# Shaping a minibinder for a NIPSNAP domain-containing protein

The target is a NIPSNAP domain-containing protein from Alphaproteobacteria.

Target sequence: MIIDHRTYTVRHGHMKQYLEQFERVALPIQLRHLGKFIGSFVSDIGPQNQVVHIWAYDDITDRETRRANMAADPEWQAFLTLNAGSFVAQENKILKPTTFTKL

Starting binder: MKVNLKTEDEVLDFLEFLLDELLKNGENGKDFVFSFVDYLLNNYAEKFPDLFVFYEQMFDARDVFDYRGYKEGFKRASKVIKEYIKEFR

Predicted starting complex, target first:
């Protein structure tokens, strides 16, 4: 199992619209294609205007295949065009769960 | 470093430049090209929304260098750039 921990810096003033569009449009598409949705979190204290989306996959090949399938989906491409300009930065980390992590 | 993109054709010409730099400079070209991919997100993705699709695909291609090695990373990143140019030119 691997964890894809994705941090997006959202353009100031865009977070409410982004979260509404993500839940309504993006998340249903991602649930069809990606692995296990672990959660989504917005910064409260610390670095501002950030959202974290966390997904689990069987391995890196599983992640590659699933993300490629999503990228080829015209509905996903339409969401990316709708969402254009919402992000000013993106970062990811590929993590392994610890032995004491329950997912 | 000072790029001023005003039209879709100028965007495509710039991506052709990035493709040439990627293929010509090997491993040294990787960091150069990906710095401009980040620059395109920050400065042009709102004006040219299809660049956000390009950015997302390039962002994923960056991981391939770490997991599959430089040969496969270059193949994937070059493919993303080539396919975008072909679709929109």
């Amino acid at each position: 199992m691997i964890i894809d921990h994705r941090t997006y810096t959202v353009r100031h003033g865009h977070m409410k619209q982004y979260l509404e569009q993500f839940e309504r449009v993006a998340l249903p598409i991602q649930l069809r294609h990606l692995g296990k949705f672990i959660g989504s979190f917005v910064s409260d204290i610390g670095p501002q205007n950030q959202v974290v989306h966390i997904w689990a996959y069987d391995d890196i090949t599983d992640r590659e295949t699933r993300r490629a399938n999503m990228a080829a989906d015209p509905e996903w491409q339409a969401f990316l065009t709708l969402n254009a300009g919402s992000f000013v930065a993106q970062e990811n980390k590929i993590l392994k769960p610890t032995t004491f992590t329950k997912l | 470093m000072k790029v001023n993109l005003k039209t879709e054709d100028e965007v495509l010409d710039f991506l052709e430049f990035l493709l040439d730099e990627l293929l010509k400079n090997g491993e040294n070209g990787k960091d150069f090209v990906f710095s401009f991919v980040d620059y395109l997100l920050n400065n042009y993705a709102e004006k040219f929304p299809d660049l956000f699709v390009f950015y997302e695909q390039m962002f994923d291609a960056r991981d391939v260098f770490d997991y599959r090695g430089y040969k496969e990373g270059f193949k994937r990143a070059s493919k993303v750039i080539k396919e975008y140019i072909k679709e929109f030119r």

All structures and binding outcomes here are computational estimates, and none has been measured.

## Contacts along binder helices 2 and 3

The first variant carries Q57L in binder helix 3, where Q57 grazes target A71. In silico, this substitution should lower affinity. No reliable bound structure emerges, and so faint a contact does not explain the loss. The starting design remains the baseline, the best design so far, on which each variant is built and judged.

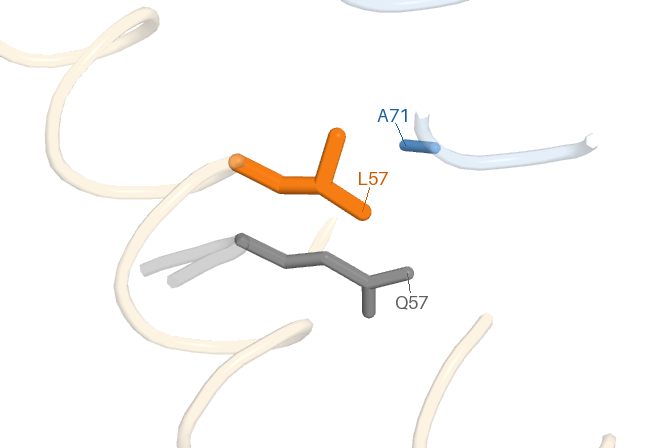
Q57L near target A71, with the old side chain gray, the new one orange and target residues blue. In every panel, a dashed line is a polar contact in that particular model; the description keeps to bonds found in a majority of the models.

L41H/E46K alters helix 2, where L41 brushes target F87, V88 and A89, and E46 rests on target G85. If we introduce both, we can expect looser binding. The new contacts are uncertain, and either the added polarity or the reversed charge could be responsible.

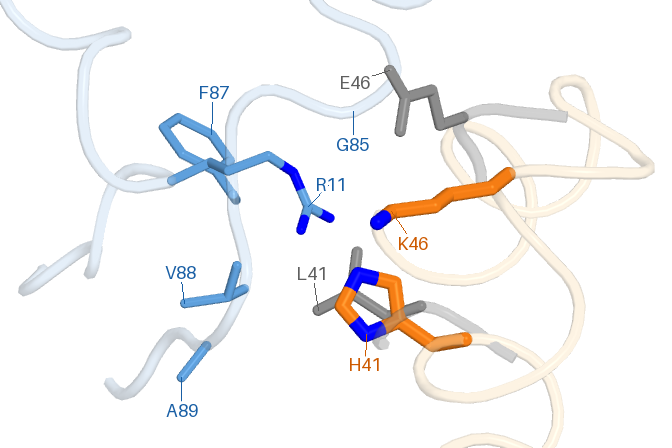
L41H/E46K with target R11, G85, F87, V88 and A89.

L41F changes only the leucine beside target F87, V88 and A89. The model expects binding to fall sharply and finds no dependable placement for the binder. Phenylalanine is still hydrophobic, so its size or flat shape may be the problem.

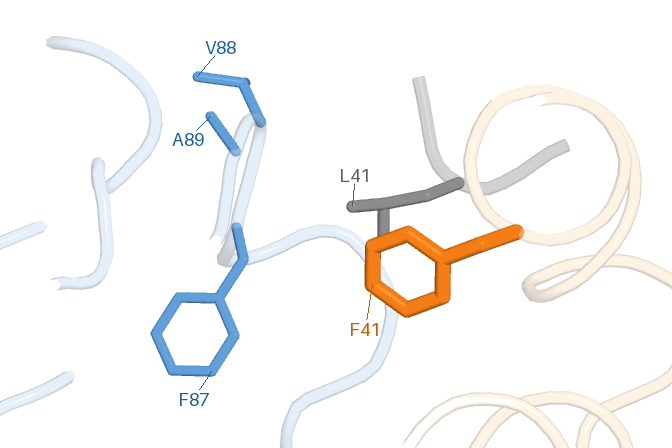
L41F beside target F87, V88 and A89.

E56R replaces a helix 3 glutamate that lies against target L80 and hydrogen-bonds to target Q90. In silico, it should greatly lower affinity. The bound geometry is unresolved, but a long, positive side chain plausibly fits poorly near target R6 and R67.

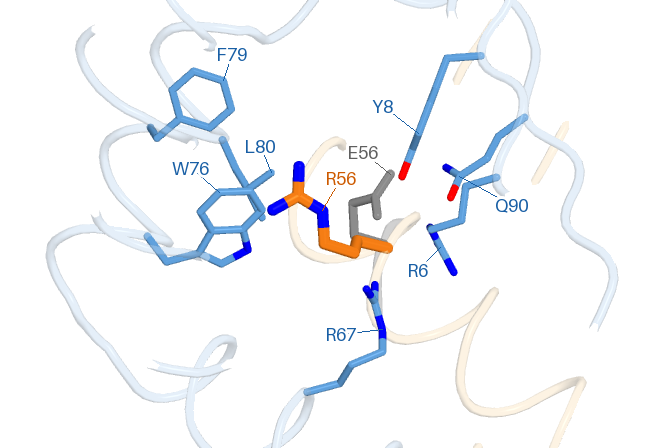
E56R overlaid on the earlier design's pose, with target R6, Y8, R67, W76, F79, L80 and Q90.

L41Q puts an amide where leucine skims target F87, V88 and A89. With this substitution, we should see much looser predicted binding. No trustworthy complex results, but together with L41F, this suggests that the patch prefers a nonpolar side chain of moderate size.

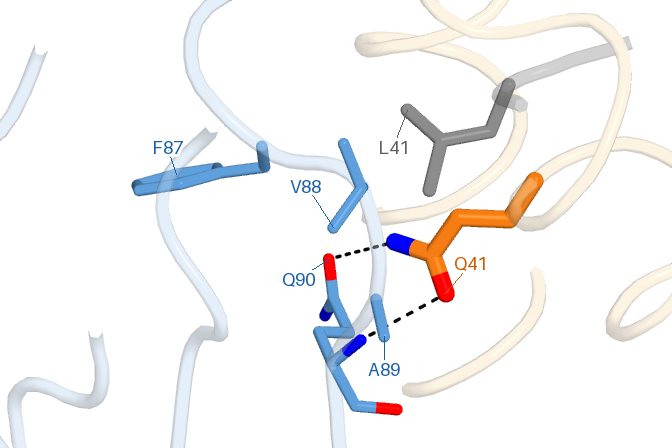
L41Q with target F87, V88, A89 and Q90.

P49H replaces a proline early in helix 3 that sits against target T81. The model expects binding to drop steeply and cannot settle on new contacts. Proline's rigid ring may both shape the start of the helix and provide a compact contact.

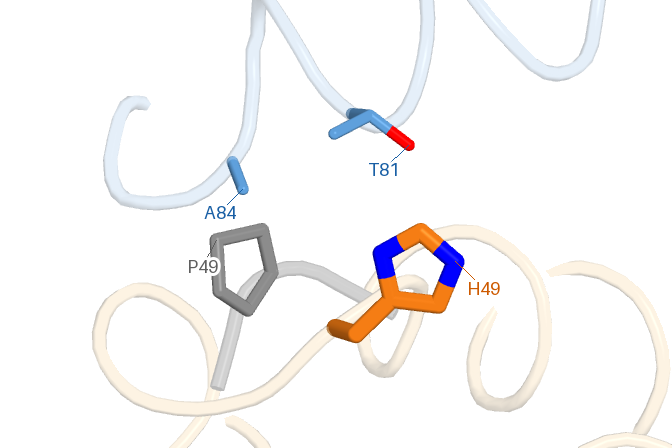
P49H overlaid on the earlier design's pose, near target T81 and A84.

## Helix 3 against the target's strands and helices

Y55Q removes a binder ring that leans on Q90 in a target strand. In silico, affinity should be far lower. The binder's placement is uncertain, though a flexible amide probably cannot replace the broad face of tyrosine.

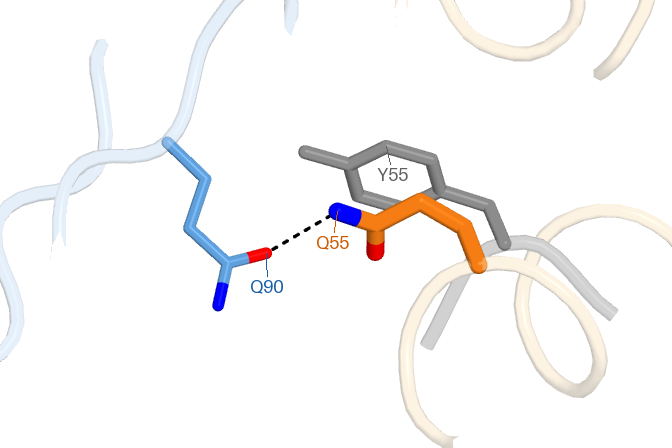
Y55Q beside target Q90.

Y67L shrinks the binder residue resting on I60 in a target helix. If we introduce it, the prediction is much looser binding, with no clear bound arrangement. Leucine may lack the reach or surface area to cover that isoleucine.

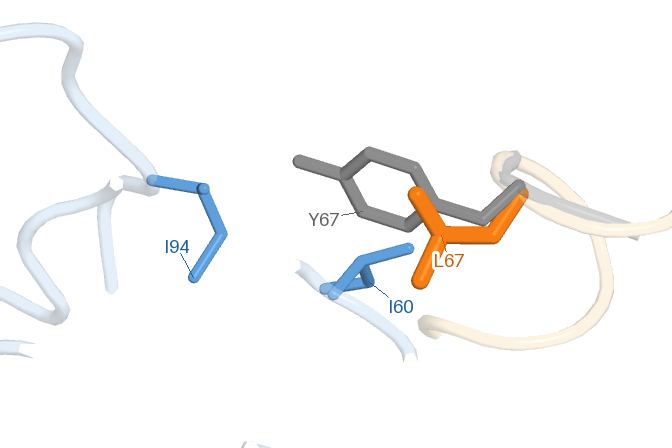
Y67L overlaid on the earlier design's pose, with target I60 and I94.

Q57Y/F59L changes both the light contact with target A71 and the ring lying across target R6, Q90, E91 and N92. For this pair, the model expects binding to fall a long way. Losing the ring is a plausible cause, but there is no reliable structure, and this variant cannot separate the two effects.

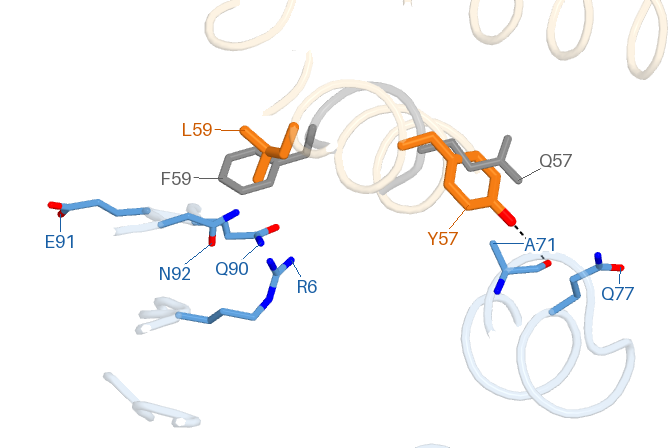
Q57Y/F59L with target R6, A71, Q77, Q90, E91 and N92.

Y55S swaps the tyrosine against target Q90 for a small residue that also bears a hydroxyl. In silico, it should cut affinity severely. Its contacts cannot be assigned, but as with Y55Q, polarity seems a poor substitute for the ring.

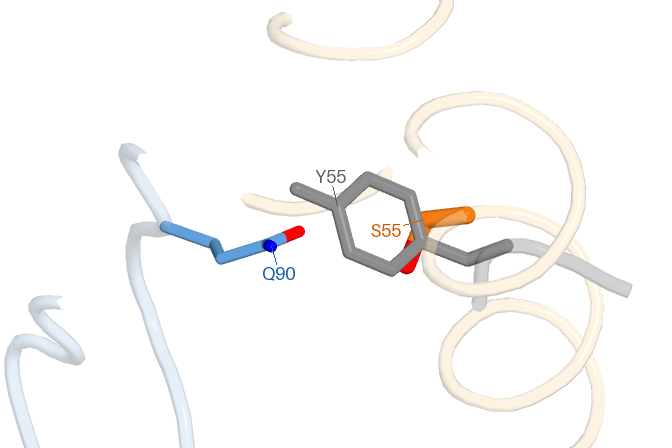
Y55S beside target Q90.

## The target's R11 loop and nearby strands

N42Q lengthens a helix 2 residue that only just reaches target R11 and V88. If we introduce it, we can expect tighter binding. Q42 hydrogen-bonds through its backbone to target R11, nestles against target V88 and hydrogen-bonds to that valine's backbone, while binder L41 settles onto target A89. The extra methylene probably brings the amide within reach of the strand. N42Q joins the baseline.

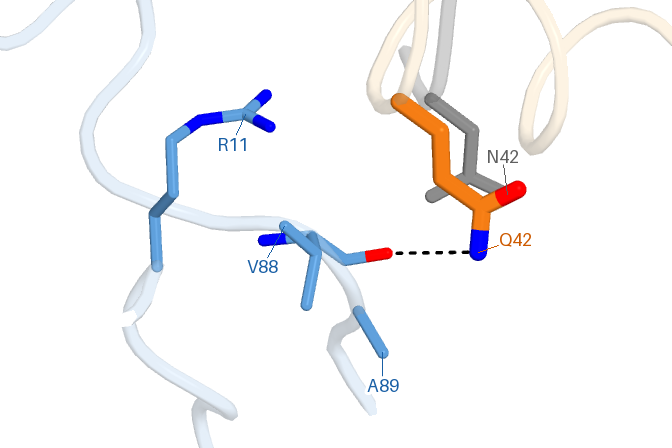
N42Q with target R11, V88 and A89.

F59L, now alone, removes the ring spanning target R6, Q90, E91 and N92. The model expects binding to fall heavily and offers no convincing complex. This substitution is therefore costly without Q57Y, probably because leucine covers less of the strand surface.

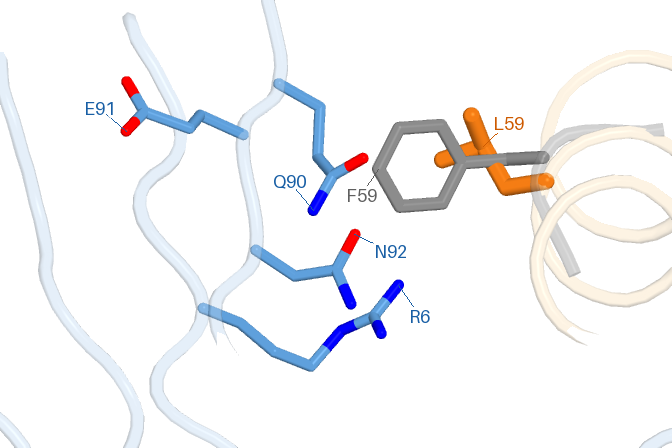
F59L with target R6, Q90, E91 and N92.

D63W replaces a binder aspartate that forms a salt bridge with target R63 and a hydrogen bond with target N92. In silico, it should reduce affinity. W63 keeps a hydrogen bond to N92 and presses against target N92 and I94. Binder D60 takes up target R63, while binder F59 loses target R6. The added surface apparently fails to repay the disturbed contacts, so D63 stays.

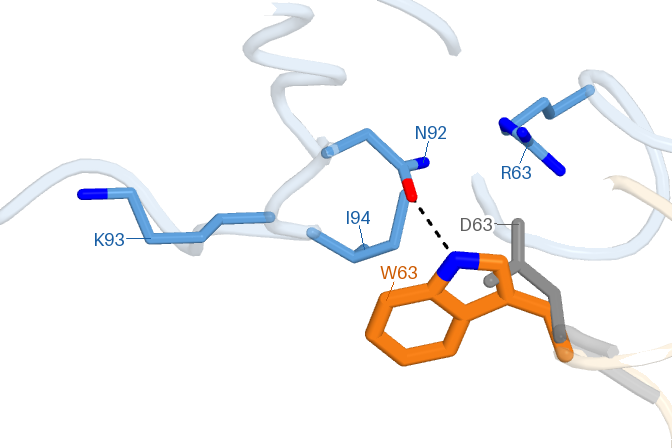
D63W with target R63, N92, K93 and I94.

Y55F removes only the hydroxyl from the ring on target Q90. With it, we should see looser predicted binding. F55 has no lasting target contact, and binder F59 loses target R6 and E91. Binder E56 trades its Q90 hydrogen bond for salt bridges to target R6 and R67, and binder D60 pairs with target R63. The loss is milder than with glutamine or serine, suggesting that both ring and hydroxyl help seat the helix.

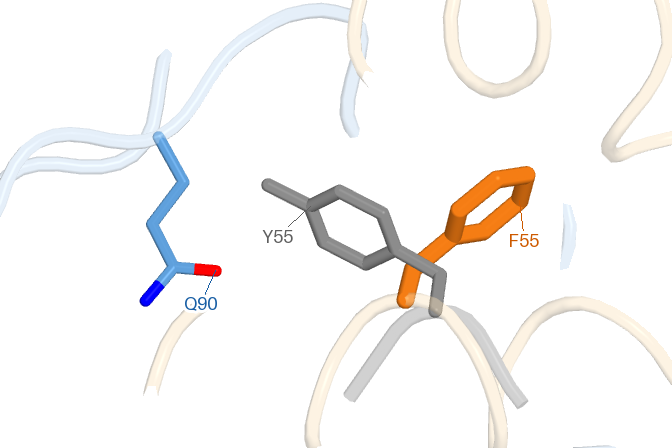
Y55F beside target Q90.

## Around target L80 and the A84–G85 loop

E56R returns on the baseline carrying Q42, replacing the glutamate that contacts target L80 and Q90. The model expects binding to fall sharply again, with no dependable structure. Arginine's length and charge remain the likely obstacles.

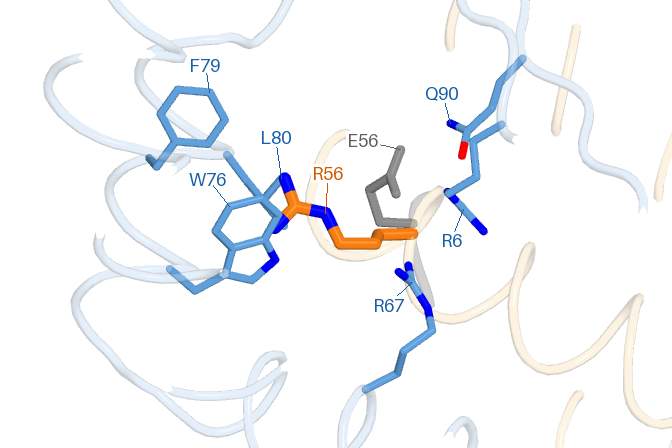
E56R overlaid on the earlier design's pose, with target R6, R67, W76, F79, L80 and Q90.

A45T enlarges a helix 2 residue in glancing contact with target A84 and G85. In silico, it should raise affinity greatly. T45 still only brushes those residues, while binder E46 gains contact with target R11 and binder F59 loses target R6. Threonine may subtly reposition the helix, but the contacts do not explain so large a gain. A45T is carried forward.

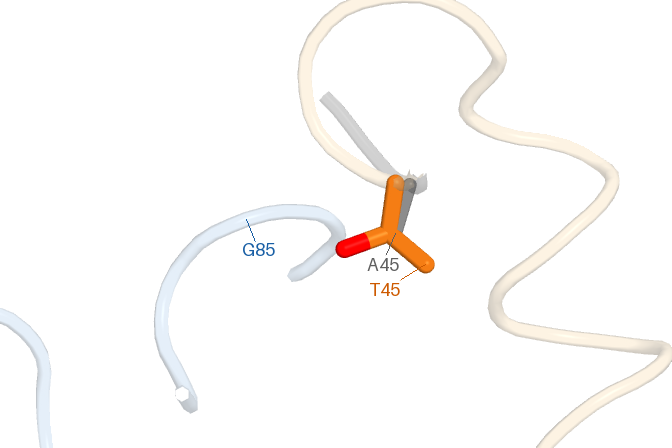
A45T beside target G85.

D50Q/E56W replaces an aspartate that skims target T81 and the glutamate touching target L80 and Q90. If we introduce both, we can expect far looser binding. Q50 makes no persistent contact, whereas W56 lies against target Y8, W76, L80 and F87. Binder Q42 and D60 regain links to target V88 and R6, respectively, but binder E46 loses target R11. Tryptophan may be too bulky despite its contacts, although D50Q could also contribute. Neither is kept.

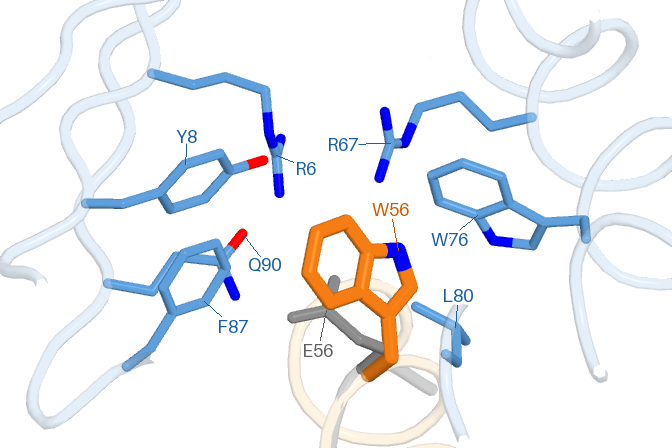
E56W with target R6, Y8, R67, W76, L80, F87 and Q90.

F52E/E56Q replaces a ring covering target L80, N83, A84 and F87, and neutralizes the glutamate beside target L80 and Q90. For this pair, the model expects binding to rise. E52 retains contact with target L80 and A84, Q56 preserves the L80 contact and Q90 hydrogen bond, and binder T45 gains a hydrogen bond to the backbone of target G85. A closer fit to the loop may explain the gain, though neither substitution can be credited alone. Both enter the baseline.

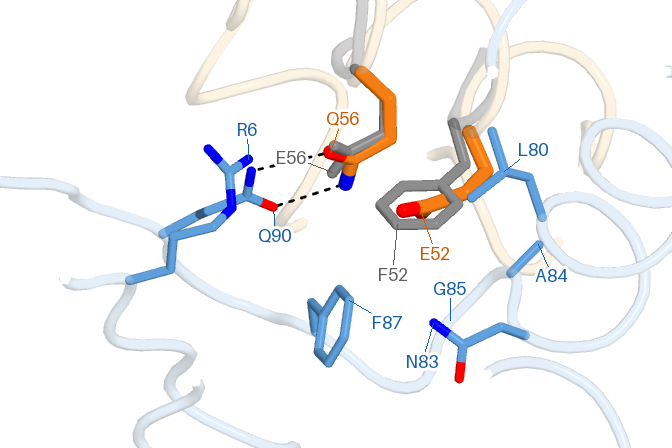
F52E/E56Q with target R6, L80, N83, A84, G85, F87 and Q90.

## The interface as a whole

The best design combines N42Q/A45T/F52E/E56Q and is predicted to bind far better than the start, with a confidently modelled interface.

Final binder: MKVNLKTEDEVLDFLEFLLDELLKNGENGKDFVFSFVDYLLQNYTEKFPDLEVFYQQMFDARDVFDYRGYKEGFKRASKVIKEYIKEFR

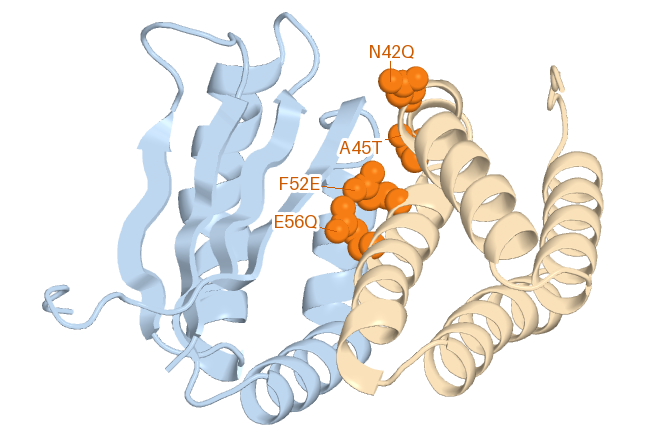
The final complex, with the target pale blue, the binder pale orange and side chains that differ from the start as orange spheres.

On binder helix 2, the predictions favor leucine at 41 against target F87, V88 and A89, followed by polar residues facing the loops. Q42 hydrogen-bonds through its backbone to target R11, T45 bonds to the backbone of target G85, and E46 forms a salt bridge with target R11.

On helix 3, they favor proline at 49 and the aromatic Y55, F59 and Y67, which cover the target's Q90–N92 strand and I60. A medium-sized hydrogen-bonding residue at 56 suits target Q90, with Q56 alongside E52 the best combination tried. Complementary charges complete the modelled interface: binder D60 and D63 pair with target R67 and R63, respectively, and binder R68 and R76 with target E64.

The predictions argue against phenylalanine or glutamine at binder position 41, arginine and possibly tryptophan at 56, leucine at 57, tryptophan at 63, and losing the rings at 55, 59 or 67. They favor side chains that fit the site over those that merely touch more of it.